The starting design is a nanobody modeled against shikimate kinase, where it sits on a largely helical patch. Its CDR1 and CDR2 meet one side of the patch, mostly through polar contacts, while CDR3 supplies a salt bridge and nonpolar packing.

Target sequence: MADERNNIVLIGMPGAGKSTIGVLLAKQLAKNFVDTDVIIQSVEGRTLQHIVDHEGHLALRAIEERELTQLSLSNHIIATGGSAAYSERAMAALRRNGVIVYLKVGYPTLARRVTNLGSRGIAKAAHQTLADVFAERIPLYEQHADIVIDCDSLNQEQIVESICTALGNHPHRQ

Starting nanobody: QVQLQESGGGLVQPGGSLRLSCAASGTTFSENVMGWYRQAPGKERELVASINSRGNANYAESVEGRFTISRDNVKNTLYLQMNSLKPEDTAMYYCRDIWTDSWGQGTQVTVSS

The predicted pose of the binder on its target:
């Protein structure tokens, strides 16, 4: 029987490199690629930051849950937004057809990347710092992940190889 | 609209045990990630434990092995079993519905010899 979980779902903080790694992984594994933030922005006709600024971060969470739950994709690398892991429904839907890979990056590395790239529409309450969001989300990513890749000290090629190695060893193959 | 009410706090000796409860209403409790947080005097509020809808739990390093988070989706109640309590566990403990970003009022836990 064909492998029903042929998608690879990347989760992790903003700045973890999900889209960049996702494109490289798609090229190596002959899969398609989608960034769910791009899907949300296209469907809504607005940026994520615009949604957060005008309706709040909980509104963005609800929109994200709707869009991710409705995805019907196969043979894809799916890069998710940093807040996708808040939704149990969205994560269950993604898991039905895919293996969930957490790209783990330490806070110092994330703080440098986010600062250098400017604001990226992070879905958070206005009073939260990046450190607050980091501490809140790490348990969520770890609770959902099938595979955790420690990306600190690895370049992009090494991260892709680590993902591929872990996929070969995933319990699903048993 | 979401209401979270903690109970079960109190004064306990070092090495003792307490079980905290959090009754939830106005939310889809069984579908939401829930968590226990604590705030000691003069310190920032910190995550103690969280549990997803599938029952997978995460713990702060300082409490791992001593505390157990659990949920009863029939009673819409979140629990925290706290064993081997230490003076540094003294704090106000808060229940949180992480999906709705809703907080309870808190219950005090005091561990003193």
């Amino acid at each position: 029987m064909a492998d029903e979980r042929n998608n690879i779902v990347l989760i992790g903080m903003p700045g973890a490199g999900k889209s960049t790694i996702g494109v490289l992984l798609a090229k190596q594994l002959a899969k398609n690629f989608v960034d769910t933030d791009v899907i949300i922005q296209s469907v809504e006709g607005r940026t994520l930051q615009h949604i957060v600024d005008h309706e709040g971060h909980l509104a963005l969470r609800a929109i994200e849950e709707r869009e991710l739950t409705q995805l019907s994709l196969s043979n894809h690398i799916i890069a998710t937004g940093g807040s996708a892991a808040y939704s149990e429904r969205a994560m269950a839907a993604l898991r039905r057809n895919g293996v969930i890979v957490y790209l783990k990056v330490g806070y110092p590395t994330l703080a440098r990347r986010v600062t250098n790239l400017g604001s990226r529409g992070i879905a958070k309450a206005a009073h939260q710092t990046l450190a607050d969001v980091f501490a809140e989300r790490i348990p969520l990513y770890e609770q959902h992940a099938d595979i955790v890749i420690d990306c600190d000290s690895l370049n992009q090629e090494q991260i892709v190889e680590s993902i591929c190695t872990a996929l070969g060893n995933h319990p699903h193959r048993q | 609209q979401v209401q979270l009410q903690e109970s079960g706090g109190g004064l306990v000796q070092p090495g003792g045990s307490l079980r905290l409860s959090c009754a939830a209403s106005g939310t889809t409790f069984s579908e939401n990630v829930m968590g226990w947080y604590r705030q000691a005097p003069g310190k920032e509020r910190e995550l103690v434990a969280s549990i997803n809808s599938r029952g997978n739990a995460n713990y702060a390093e300082s409490v791992e092995g001593r505390f157990t988070i659990s949920r009863d989706n029939v009673k819409n109640t979140l629990y925290l079993q706290m064993n081997s309590l230490k003076p540094e566990d003294t704090a106000m403990y808060y229940c949180r519905d992480i999906w709705t970003d809703s907080w309870g009022q808190g219950t005090q836990v005091t561990v003193s010899s």

Residues are numbered sequentially along each chain, not by an antibody scheme. All structures and binding outcomes here are predictions from a modeled interface, not measurements. Each mutant is built on and compared with the incumbent, the best design so far.

## S53K

It seems that S53K, placed in the starting design, is highly unfavorable to predicted binding. In CDR2, S53 lies against the target's E88 and hydrogen-bonds to it through both backbone and side chain. Lysine could pair with a glutamate, but the mutant has no reliable pose, so the longer side chain probably does not fit. Serine stays.

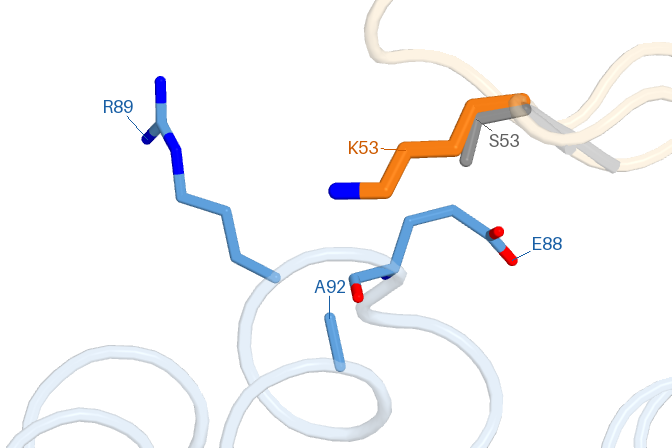
S53K laid onto the earlier pose near target E88, R89 and A92, with the old side chain gray, the new one orange and target residues blue. Only one of the repeated predictions is pictured each time, with dashes for its possible hydrogen bonds; the text follows the consensus of the predictions, so the two can differ.

## I98K

The short version for I98K: likely much worse binding. I98 in CDR3 rests against the target's Y86, and its backbone hydrogen-bonds to target R61. With lysine the model finds no convincing placement. A charge is plausibly a poor substitute for compact nonpolar contact, so isoleucine remains.

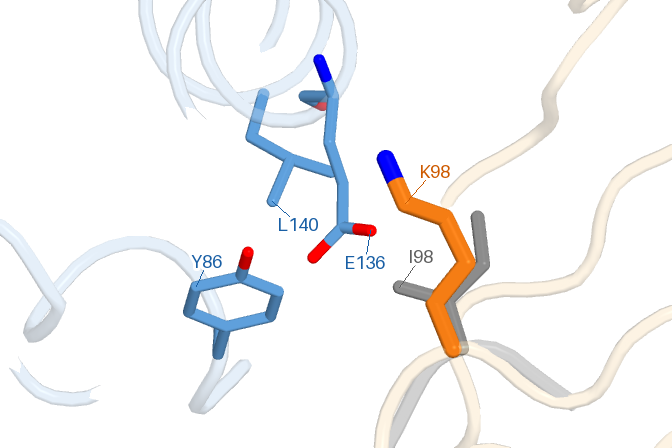
I98K laid onto the earlier pose, with target Y86, E136 and L140.

## W99N

Engineered into the incumbent, W99N greatly tightens predicted binding. The CDR3 tryptophan spreads across target R61, E65, Y86 and S87, whereas the small asparagine hydrogen-bonds to the backbone of Y86.

The whole pose shifts. Binder L47 leaves target P139, and binder S50 loses its hydrogen bonds to target Q143. In exchange, binder V33 reaches P139 and the backbone of binder E31 bonds to Q143, although E31 also comes close to the like-charged target E88. Removing the bulky ring may let the nanobody settle into a better seat. W99N is carried forward.

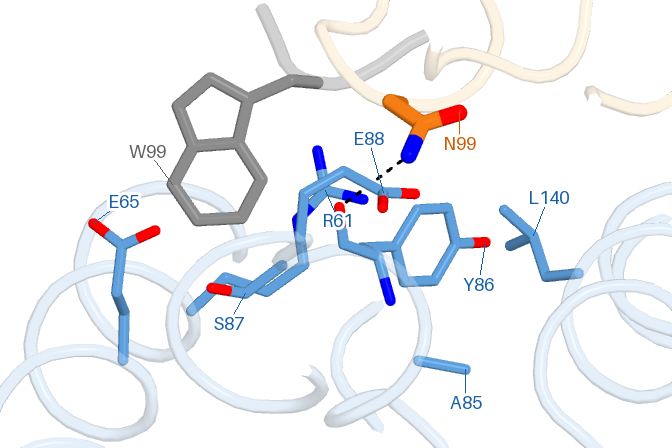
W99N with target R61, E65, Y86, S87 and E88 among the residues drawn.

## E31Y

The predicted outcome of E31Y for target engagement is a large loss. E31 in CDR1 touches the target's E88 and makes the backbone bond to target Q143. Tyrosine would remove the apparent repulsion, yet no dependable pose emerges. The contacts do not explain this, though ring bulk is a possibility. E31 is retained.

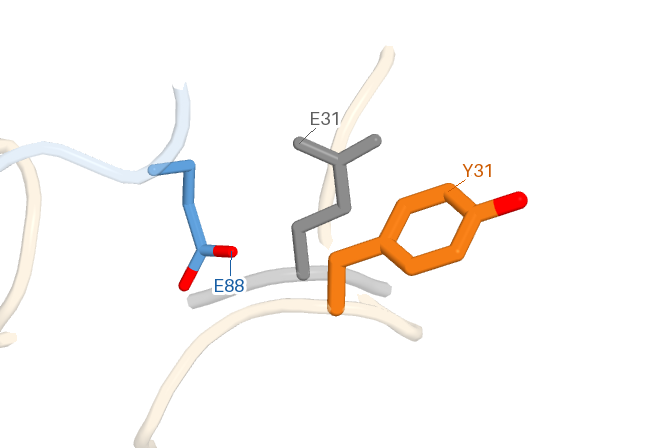
E31Y beside target E88.

## R96Y

R96Y appears very unfavorable to modeled binding. R96 in CDR3 forms a salt bridge with the target's E136, which a neutral tyrosine cannot reproduce. The mutant cannot be placed with confidence, suggesting that the charge pair helps anchor the loop. Arginine stays.

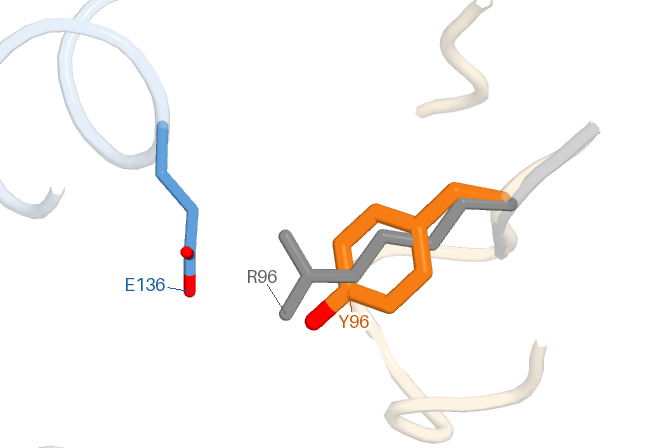
R96Y laid onto the earlier pose, next to target E136.

## N58Y

For N58Y, the short version is likely better binding. In the incumbent, N58 of CDR2 only grazes target P139 and E142. Tyrosine lies against both and hydrogen-bonds to E142. An aromatic ring suits the nonpolar face of a proline and a hydroxyl suits a carboxylate, which probably accounts for the gain. N58Y joins W99N in the incumbent.

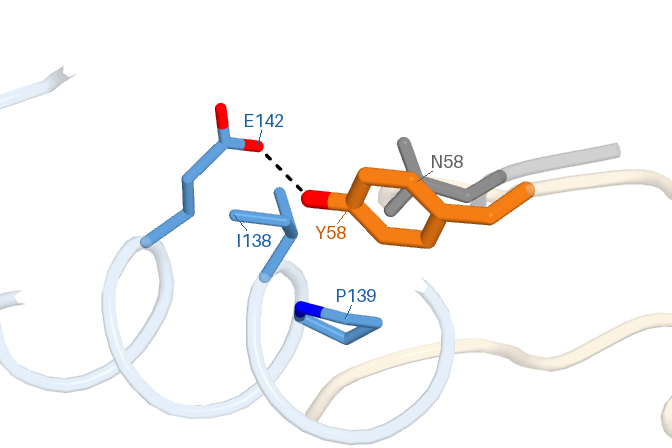
N58Y with target I138, P139 and E142.

## Y58A

Introduced into the incumbent, Y58A is predicted to loosen binding sharply. Alanine touches target A135 and P139 but gives up both the packing and the hydrogen bond at E142. Elsewhere, binder Y37 gains a bond to target E136, binder R96 nears the like-charged target R61, and binder R54 loses its bond to the target's A145 backbone. A methyl group seems too small to hold this part of the interface, and Y58 is kept.

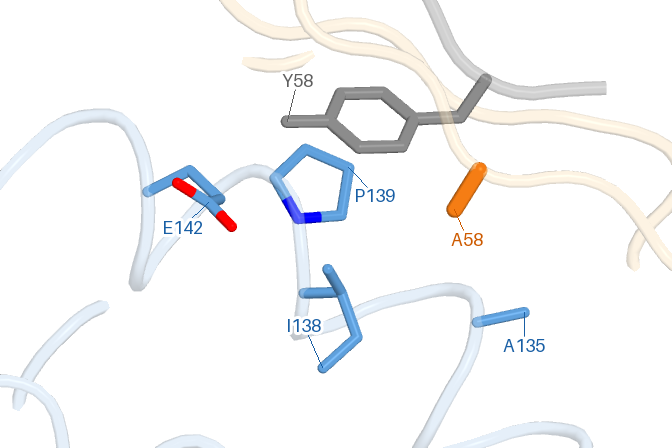
Y58A with target A135, I138, P139 and E142.

## I98Y

For engagement of the target, I98Y brings a large predicted loss. Binder I98 now nestles against target Y86 and E136, and tyrosine in its place yields no trustworthy pose. Taken with the lysine result, this suggests a snug site that prefers a compact aliphatic side chain. Isoleucine remains.

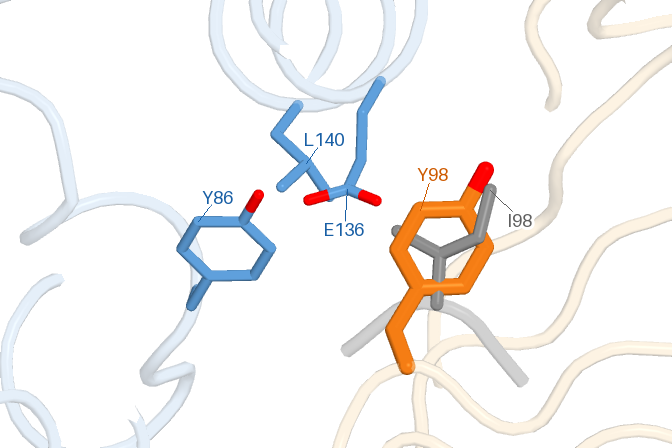
I98Y with target Y86, E136 and L140.

## Y58Q

It seems that Y58Q is strongly unfavorable to predicted binding. The binder's glutamine still hydrogen-bonds to target E142, but it lies against target I138 instead of P139 and E142. The hydrogen bond alone apparently cannot stand in for the ring, so tyrosine stays.

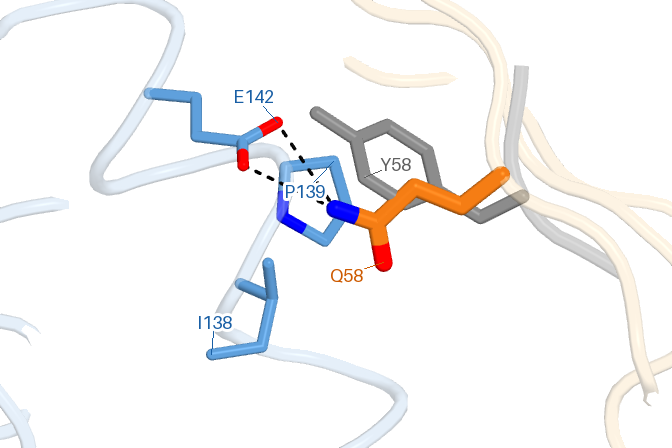
Y58Q with target I138, P139 and E142.

## R54Y

In brief, R54Y likely binds far worse. R54 in CDR2 runs along the target's Q143 and hydrogen-bonds to the backbone of Q143 and A145, where a helix ends. Such ends expose carbonyls that suit arginine's charge and multiple donors. Tyrosine has a single donor on a rigid ring, and its complex is left unresolved. R54 is retained.

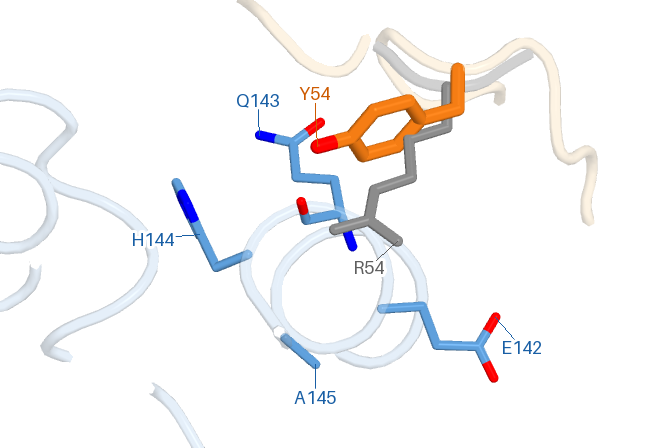
R54Y laid onto the earlier pose, with target E142, Q143, H144 and A145.

## R96L

Built into the incumbent, R96L greatly weakens modeled binding. Leucine offers nothing to replace the salt bridge with target E136, and no firm pose results. An aromatic and an aliphatic replacement fare alike, pointing to a need for arginine's charge or reach. R96 stays.

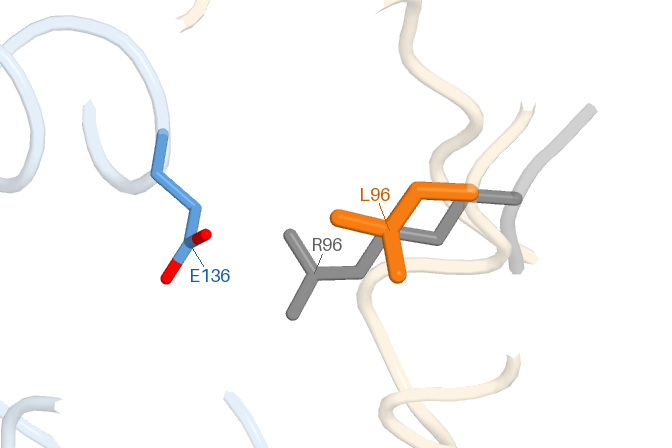
R96L beside target E136.

## R54H

The computed outcome of R54H is a steep loss of engagement. Histidine can donate hydrogen bonds, but it is shorter than arginine and mostly neutral. Like tyrosine, it probably cannot bridge the backbone of target Q143 and A145, and the mutant's placement is uncertain. Arginine is kept.

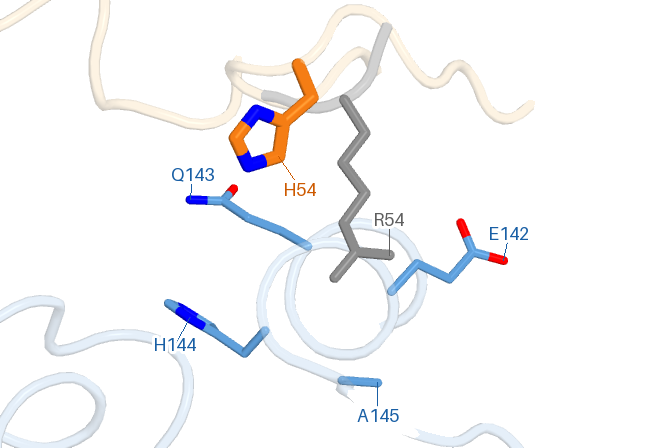
R54H with target E142, Q143, H144 and A145.

## N56W

Placed in the incumbent, N56W looks unfavorable to predicted binding. N56 in CDR2 makes no consistent contact at this stage, and tryptophan adds one with target E142. However, binder Y58 slips off target P139 and E142 toward A135, and binder R54 loses its bond to target A145. The new ring seems to displace more useful contacts than it makes. N56 remains.

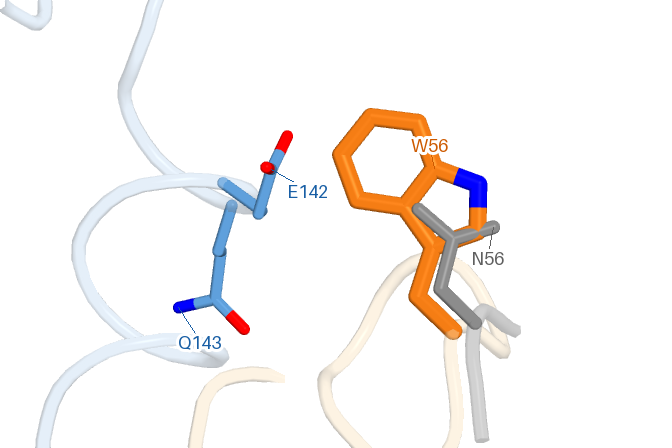
N56W with target E142 and Q143.

## Y58L

The short version for Y58L: binding is likely much weaker. The binder's leucine touches only target A135, abandoning P139 and E142. Hydrophobicity alone seems insufficient, since of the residues tried here only tyrosine combines close contact with P139 and a hydrogen bond to E142. It stays.

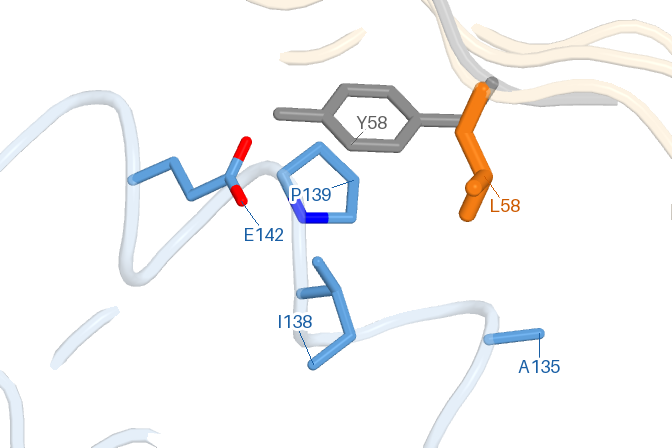
Y58L with target A135, I138, P139 and E142.

## N52M

Engineered into the incumbent, N52M is expected to loosen binding severely. N52 in CDR2 sits against target P139 and Q143 and hydrogen-bonds to the P139 backbone. Methionine is longer and has no side-chain donor, either of which could explain why no credible pose is found. Asparagine is retained.

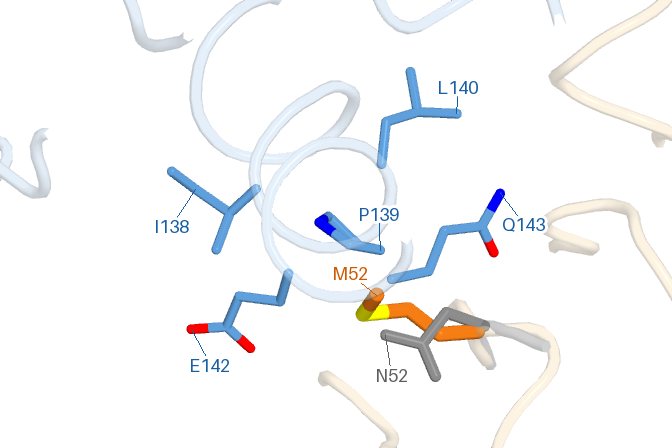
N52M laid onto the earlier pose, with target I138, P139, L140, E142 and Q143.

## N32V

The modeled outcome of N32V is a large loss of engagement. N32 in CDR1 only brushes target E88 and Q143, and valine keeps just a faint contact with E88. The neighboring binder E31 loses its backbone bond to Q143. Such light contacts hardly explain the size of the loss, but asparagine may support the loop's shape. N32 stays.

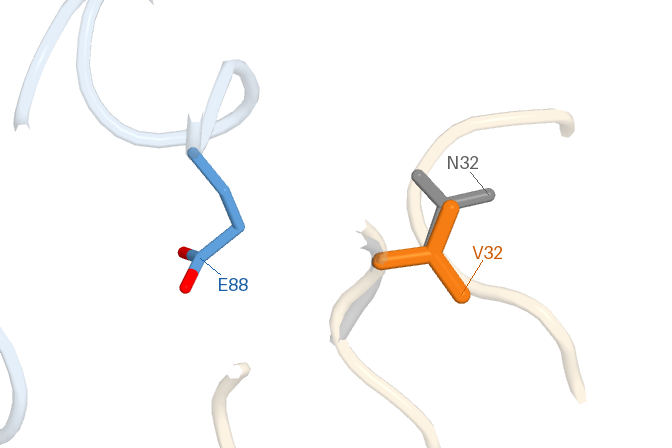
N32V near target E88, with the old binder laid onto the new pose.

## The resulting design

The best design is N58Y/W99N. It has a confidently modeled interface and is predicted to bind far better than the start.

Final nanobody: QVQLQESGGGLVQPGGSLRLSCAASGTTFSENVMGWYRQAPGKERELVASINSRGNAYYAESVEGRFTISRDNVKNTLYLQMNSLKPEDTAMYYCRDINTDSWGQGTQVTVSS

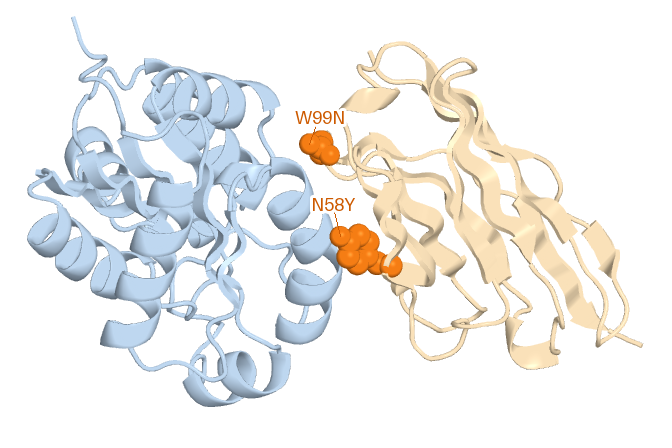
The final complex, with the target pale blue, the binder pale orange and the side chains that differ from the start as orange spheres.

## What the target wants

The predictions favor a binder whose CDR2 grips the target from P139 to A145. That takes a tyrosine at binder position 58 for P139 and E142, a short polar N52 for the P139 backbone, and a long cationic R54 for the backbone of Q143 and A145. A small S53, which bonds to target Q143 in the final pose, completes the group.

In CDR3, they favor R96 paired with target E136 and a compact nonpolar I98 against target Y86. At binder position 99, asparagine is preferred to tryptophan, and in the final model it bonds to the Y86 backbone and, through its own backbone, to target R61.

The models disfavor neutral replacements for either of these arginines, lysine at binder positions 53 or 98, and large rings at 31, 56 or 98. They also caution against treating an apparent charge clash (binder E31) or a light contact (binder N32) as a sign that a residue can safely be replaced.